Client: The target is an ACT domain-containing protein from Pseudonocardiaceae: MSITAFQVPAPRSSMLVRRRIATYFVGGVEQIPGLLEALGCLVHDLSVDVRDGVRESTMTCAVLIDAAEVEPLLNRLRDLTSVVSAELV

My starting antibody Fv, numbered sequentially along each chain, is: VH: EVQLEQSGAELMKPGASVKISCKATGYISEPNFIEWIKQRPGHSLEWIGEINIDYGKTYYNEKVKGKVTFTADASSNTAYMQLSSLTSEDSAVYYCARMDTFNSYWGQGTTLTVSS VL: DIELTQSPATLSVTPGDSVSLSCRASQSIRTDLHWYQQKSHESPRLLIKYTSESVSGIPSRFSGSGSGTDFTLSINSVETEDFGVYFCQQDDSLPFTFGGGTKLDIK

Predicted starting complex, target first:
Amino acid sequence: MSITAFQVPAPRSSMLVRRRIATYFVGGVEQIPGLLEALGCLVHDLSVDVRDGVRESTMTCAVLIDAAEVEPLLNRLRDLTSVVSAELV
Amino acid sequence: EVQLEQSGAELMKPGASVKISCKATGYISEPNFIEWIKQRPGHSLEWIGEINIDYGKTYYNEKVKGKVTFTADASSNTAYMQLSSLTSEDSAVYYCARMDTFNSYWGQGTTLTVSS
Amino acid sequence: DIELTQSPATLSVTPGDSVSLSCRASQSIRTDLHWYQQKSHESPRLLIKYTSESVSGIPSRFSGSGSGTDFTLSINSVETEDFGVYFCQQDDSLPFTFGGGTKLDIK
Repeated sequence: MSITAFQVPAPRSSMLVRRRIATYFVGGVEQIPGLLEALGCLVHDLSVDVRDGVRESTMTCAVLIDAAEVEPLLNRLRDLTSVVSAELV
Repeated sequence: EVQLEQSGAELMKPGASVKISCKATGYISEPNFIEWIKQRPGHSLEWIGEINIDYGKTYYNEKVKGKVTFTADASSNTAYMQLSSLTSEDSAVYYCARMDTFNSYWGQGTTLTVSS
Repeated sequence: DIELTQSPATLSVTPGDSVSLSCRASQSIRTDLHWYQQKSHESPRLLIKYTSESVSGIPSRFSGSGSGTDFTLSINSVETEDFGVYFCQQDDSLPFTFGGGTKLDIK
């Protein structure tokens, strides 16, 4: 891995960014493995707040990801059955 | 609380290689990334890169490509940074750090002096 | 690489004064800007995370503000223990980068 350094953005270039993502989901800790699998990368920070059956649970993580893949990643999370929403924080 | 202890100061000749260690102790949660930062006298801090101690995943600043190699020993929770082909430009204090959601933890620094 | 430009380079103050230190980014880094203090012969210490978020153990006289490209660290009623160099640091994009620092001299 490494960032490709650019003076001017080139067509189809990749750039690694760090993004914090909050994923709001229904259920408890049993959902976490599936959420992490959907991320498909190592997380740099992880916090989980489980609200077992009363309200949405939250998984907040930080990832290093290609800037172009941020929105696709959010959409992958949003497509999971248990996920209510996923957003950048 | 996490504590980071670095290996001691090094005096090296040009052209040599050196390996600096950073041992993490205390309560260590996932993720287990260690950052490496360089500070030359009278200069700002420069991010060198990072390594995940448990999985060995690395990210390098492009400016240090070919100069720096990170390794780790998960069993001792120790990260290593090797610098090769030393020049006077490598003389600096080198820090390791762990940067969590709410705080950061820094080693005490390792002074590297490269002189003929 | 994202350049962080800090001003002023040096600031001399009397204890009790309030000061503001500037950090400007060469492109938007959203709010991913962190402030560190480094005293002579010591490791950096995190003061403020994510522009304005407090850090446990840091006196409340330290605060941060800004977004995008323009960020400020404020110190209300500077104390003699506050002397040192202050750095901003971004982690929005690789490589992570630091500003050149502002030296705070206490008289």

Consultant: The structures here are models, and every binding effect is a prediction drawn from them rather than a measurement.

Client: Should I prioritize heavy-chain Pro31Tyr and Asn52Tyr with light-chain Leu94Gln?

Consultant: Yes, predicted binding rises sharply, making this the current lead. Tyr31 keeps proline's packing on target Val43 and His44 and trades Asp45 for Leu46. Tyr52 retains target Leu42, adds Leu64, and hydrogen bonds to Arg18 and His44. Gln94 packs less than leucine but keeps the backbone hydrogen bond to target Leu16. The pose shifts, and heavy-chain Glu35 and Glu50 form salt bridges with target Arg18. The larger rings plausibly help, though no mutation can claim sole credit.

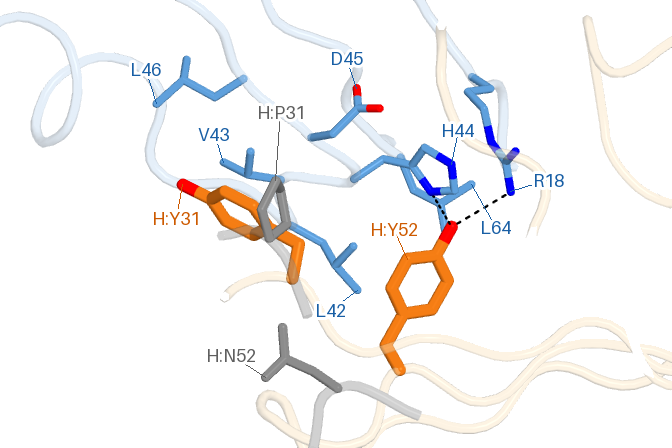
Heavy-chain Pro31Tyr and Asn52Tyr near target Arg18, Leu42 and His44, with old side chains gray, new ones orange and target residues blue. These views use one predicted model apiece and draw its polar contacts as dashes; the text follows the consensus of the predictions, so the two can differ.

Client: What is the expected effect of heavy-chain Tyr31Gln with Phe33Tyr?

Consultant: They are expected to diminish binding greatly. In the current lead, Tyr31 lies against target Val43, His44 and Leu46, and Phe33 against His44. The variant has no reliable pose, and either mutation could be responsible.

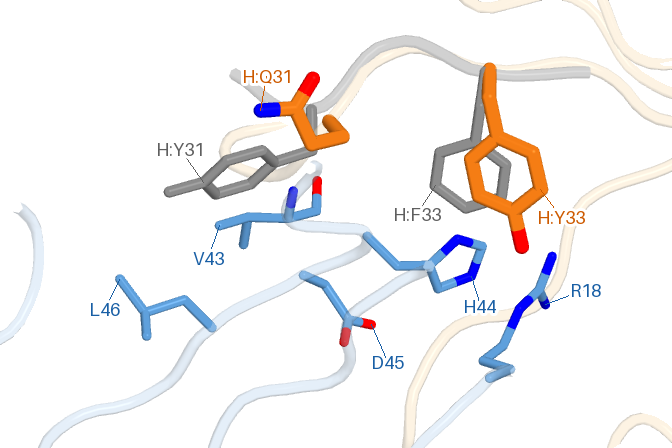
Heavy-chain Tyr31Gln and Phe33Tyr, overlaid on the earlier pose, near target Val43, His44 and Leu46.

Client: Say what heavy-chain Glu50Arg with Tyr55Pro does to the interaction.

Consultant: The modeled interaction loosens drastically, with no dependable placement. Arginine puts a positive charge where Glu50 pairs with target Arg18. Proline removes a ring that touches target Leu42 and hydrogen bonds to the Val43 backbone. Either could hurt.

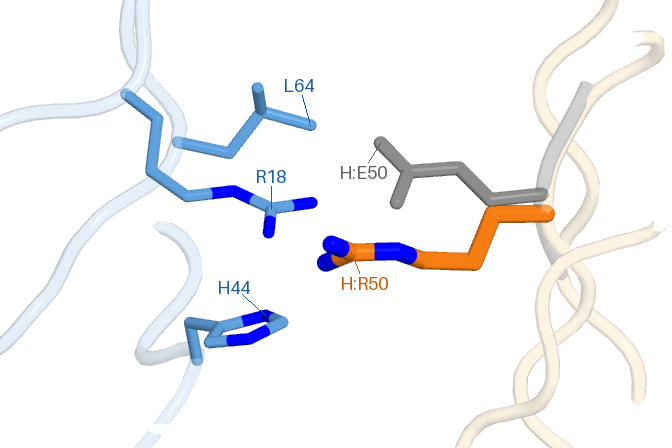
Heavy-chain Glu50Arg, overlaid on the earlier pose, near target Arg18, His44 and Leu64.

Client: Does heavy-chain Phe33Tyr alone improve recognition?

Consultant: No, predicted recognition worsens severely, and the pose becomes uncertain. Phe33 rests on target His44, and tyrosine adds only a hydroxyl, so this spot may lack room or a partner for it.

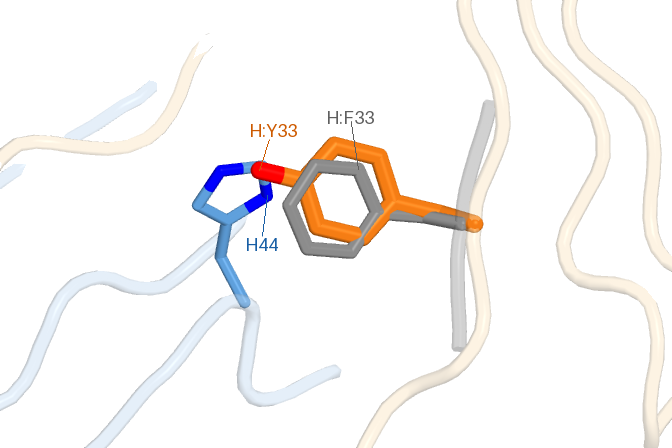
Heavy-chain Phe33Tyr, overlaid on the earlier pose, beside target His44.

Client: Should I prioritize light-chain Asp92Trp?

Consultant: No, predicted binding falls steeply. In this third light-chain loop, Asp92 hydrogen bonds through its backbone to target Arg18 and Arg19 and forms a salt bridge with Arg19. Tryptophan yields no trustworthy pose; its bulk may disrupt that close approach.

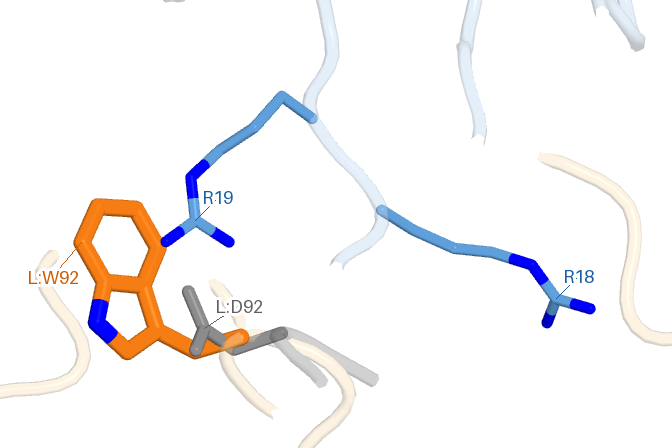
Light-chain Asp92Trp near target Arg18 and Arg19.

Client: What should I expect from heavy-chain Tyr31Asn?

Consultant: Expect much weaker binding. The model finds no convincing pose. Small, polar asparagine probably cannot replace the ring's coverage of target Val43, His44 and Leu46.

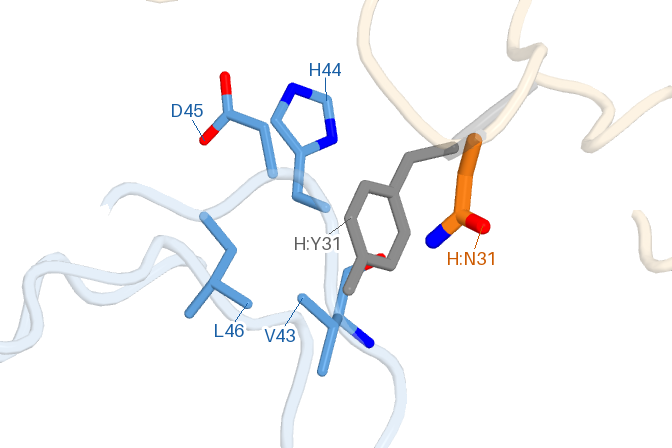
Heavy-chain Tyr31Asn, overlaid on the earlier pose, near target Val43, His44 and Leu46.

Client: Say what light-chain Gln94Leu does to the interaction.

Consultant: It loosens the predicted interaction. Leucine keeps glutamine's contacts with target Leu16 and adds Leu64, so local packing doesn't explain the decline. Elsewhere, heavy-chain Glu35, Glu50 and Tyr52 release target Arg18 while the third heavy-chain loop gains contacts. The cause is unclear, but glutamine stays.

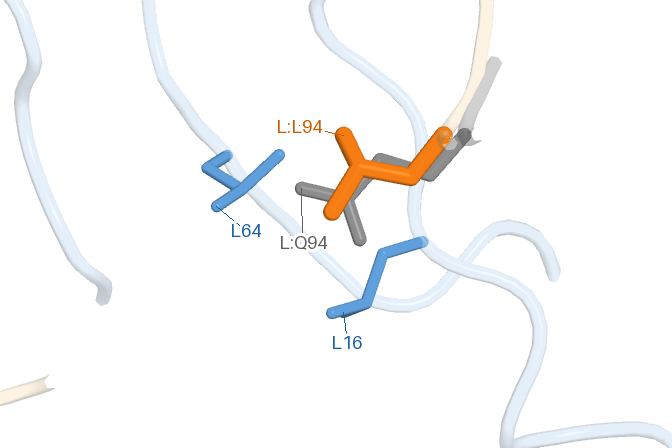
Light-chain Gln94Leu near target Leu16 and Leu64.

Client: Does heavy-chain Thr101Glu with light-chain Arg30Asn and Ser93Asp improve recognition?

Consultant: No, computed recognition is far worse, with no reliable pose. Thr101 hydrogen bonds to target Asp45, which glutamate could repel. Arg30 lies against target Arg19 despite their like charges, and Ser93 touches nonpolar target Val17, an unpromising neighbor for aspartate. The effects can't be separated.

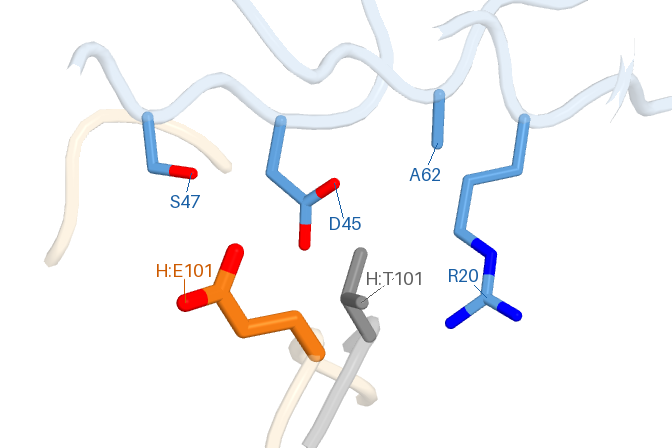
Heavy-chain Thr101Glu, overlaid on the earlier pose, near target Arg20, Asp45 and Ala62.

Client: Should I prioritize light-chain Asp92Asn with Ser93Met?

Consultant: Yes, predicted binding rises, and this becomes the current lead. Asn92 gives up the salt bridge to target Arg19 but preserves the backbone hydrogen bonds to Arg18 and Arg19. Met93 keeps serine's contact with target Val17 and reaches Met15, while light-chain Arg30 picks up target Leu88. Added nonpolar packing may outweigh the lost charge pair, although neither mutation is tested alone.

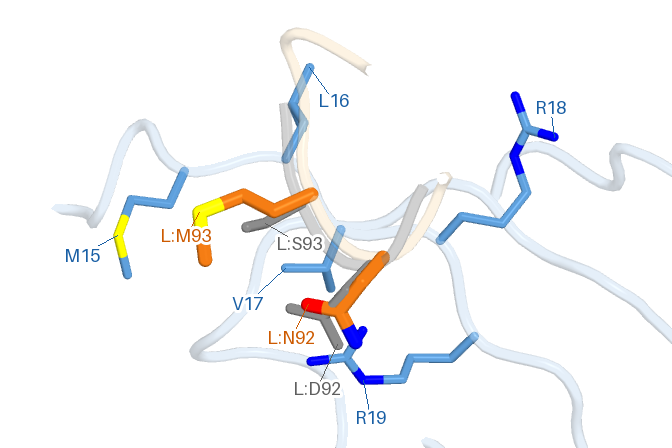
Light-chain Asp92Asn and Ser93Met along target Met15 to Arg19.

Client: What is the expected effect of heavy-chain Thr101Leu?

Consultant: It is expected to enhance binding, and joins the current lead. In the third heavy-chain loop, leucine loses threonine's side-chain hydrogen bond to target Asp45 but keeps the backbone one. It also packs against target Arg20, Asp45, Leu46, Thr60, Cys61 and Ala62, suggesting this patch of strands rewards nonpolar bulk.

Heavy-chain Met99 gains a backbone hydrogen bond to target Arg18, while heavy-chain Glu35, Glu50 and Tyr52 let go of it. Those same losses accompany the decline with light-chain Gln94Leu, so they alone don't decide the outcome.

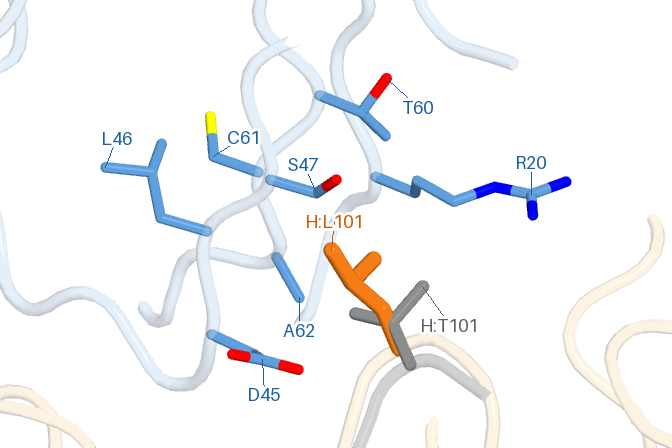
Heavy-chain Thr101Leu among target Arg20, Asp45, Leu46 and Thr60 to Ala62.

Client: Say what heavy-chain Tyr31Trp, Tyr52His and Leu101Phe do to the interaction.

Consultant: They loosen it greatly in the model. Trp31 retains target Val43 and Leu46 but loses His44. His52 still touches target Leu42, and Phe101 keeps leucine's contacts and adds target Ser47. However, heavy-chain Phe102 loses that serine, Tyr59 loses target Leu42, and Met99 loses its bond to target Arg18. Larger rings may displace their neighbors, but no single culprit emerges.

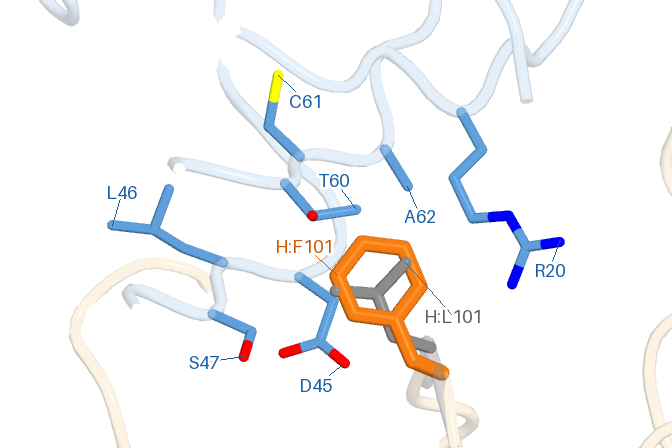
Heavy-chain Leu101Phe near target Arg20, Asp45, Ser47 and Ala62.

Client: Does heavy-chain Tyr31Pro and Phe33Tyr with light-chain Asn92Asp improve recognition?

Consultant: No, predicted recognition drops sharply. Pro31 loses target Leu46, and Tyr33 loses target Leu42, which Phe33 touches in the current lead. Asp92 restores the salt bridge to target Arg19 without rescuing the design. Phe33Tyr is a reasonable suspect, given its earlier result alone.

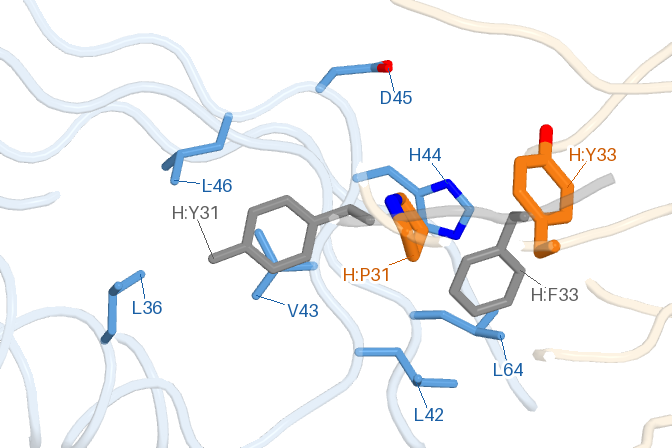
Heavy-chain Tyr31Pro and Phe33Tyr near target Leu42 to Leu46.

Client: Should I prioritize heavy-chain Phe102Asn with light-chain Thr31Ile?

Consultant: There is no particular reason to; predicted binding is about the same, so the current lead stands. Asn102 gives up phenylalanine's contact with target Ser47. Ile31 only grazes target Val89, as threonine does, and brushes Arg20. Both positions may be peripheral, or their effects may cancel.

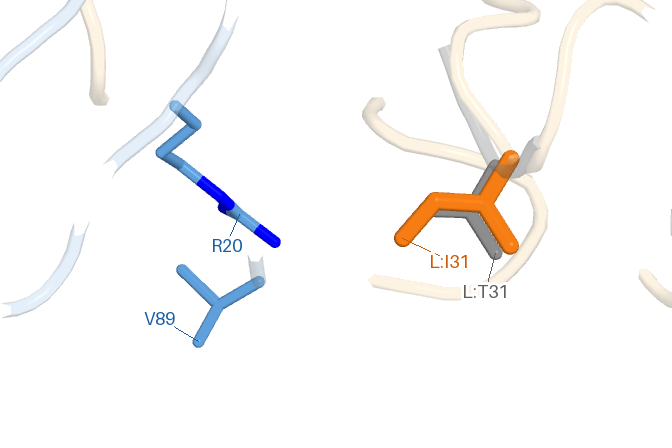
Light-chain Thr31Ile near target Arg20 and Val89.

Client: What should I expect from heavy-chain Tyr59Arg with light-chain Asn92Val and Gln94Ala?

Consultant: Expect a large loss of binding, with no credible pose. Arginine brings charge to where Tyr59 covers target Leu16, Leu42 and Leu64. Alanine shortens Gln94, which shares Leu16 and Leu64. Branched valine might disturb the backbone bonds from Asn92 to target Arg18 and Arg19. Any of these could contribute.

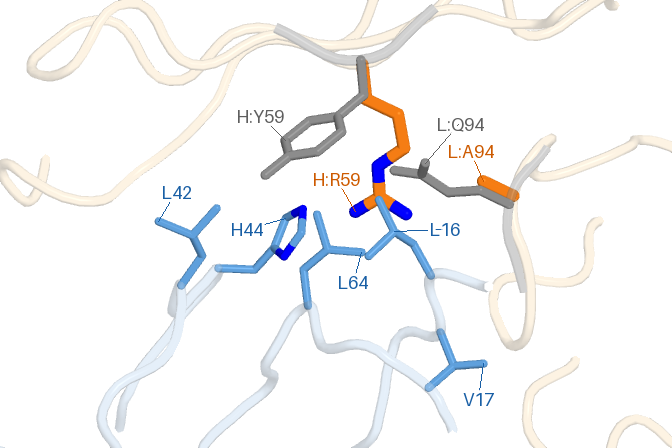
Heavy-chain Tyr59Arg and light-chain Gln94Ala, overlaid on the earlier pose, near target Leu16, Leu42 and Leu64.

Client: Say what heavy-chain Asp100Tyr with Leu101Val does to the interaction.

Consultant: The predicted interaction loosens severely, and the placement is unreliable. Tyrosine removes Asp100's like-charge approach to target Asp45 but adds considerable bulk. Valine may be too short to reach target Thr60 to Ala62 as leucine does. Their shares remain unknown.

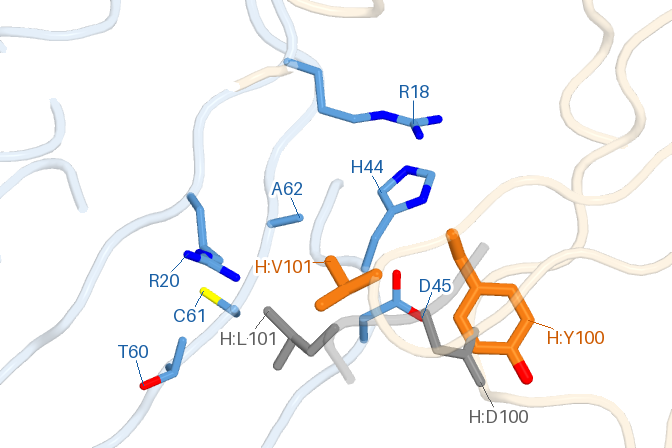
Heavy-chain Asp100Tyr and Leu101Val near target Arg20, Asp45 and Thr60 to Ala62.

Client: Which design is best overall?

Consultant: The one combining heavy-chain Pro31Tyr, Asn52Tyr and Thr101Leu with light-chain Asp92Asn, Ser93Met and Leu94Gln. It has a confidently modeled interface and is predicted to bind far better than the start.

Its sequence is: VH: EVQLEQSGAELMKPGASVKISCKATGYISEYNFIEWIKQRPGHSLEWIGEIYIDYGKTYYNEKVKGKVTFTADASSNTAYMQLSSLTSEDSAVYYCARMDLFNSYWGQGTTLTVSS VL: DIELTQSPATLSVTPGDSVSLSCRASQSIRTDLHWYQQKSHESPRLLIKYTSESVSGIPSRFSGSGSGTDFTLSINSVETEDFGVYFCQQDNMQPFTFGGGTKLDIK

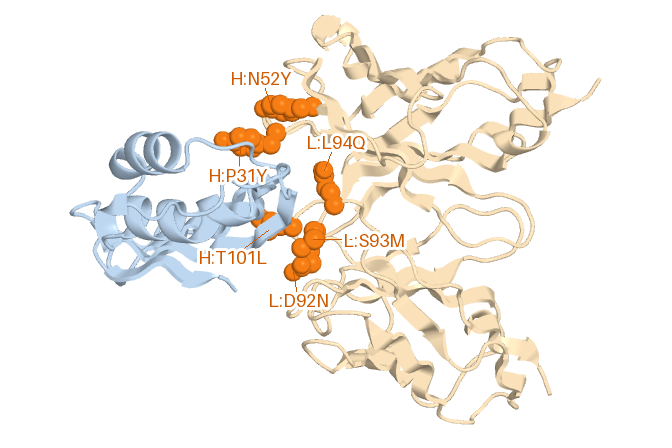
The final complex, with the target pale blue, the binder pale orange and side chains differing from the start as orange spheres.

Client: What does this target want from a binder?

Consultant: The predictions favor nonpolar coverage of its strands and neighboring loops. On the heavy chain, that means leucine at 101 against target Thr60 to Ala62, with its backbone bonded to Asp45. It also means aromatic rings over target Leu42 to Leu46 and the nearby Leu16 and Leu64, supplied by Tyr31, Phe33, Tyr52 and Tyr59.

On the light chain, they favor backbone pairing with target Leu16 and Arg18, using compact asparagine at 92 and glutamine at 94, with methionine between them reaching target Met15 and Val17. Light-chain Asp91, Asp32 and Glu53 pair with target Arg18, Arg19 and Arg20 respectively, though none is tested by mutation.

The clearest things to avoid are heavy-chain Asn31 and Tyr33 and light-chain Trp92 and Leu94, each predicted to weaken binding on its own. New charges beside like charges or nonpolar patches also look risky, though that evidence comes only from combined mutations.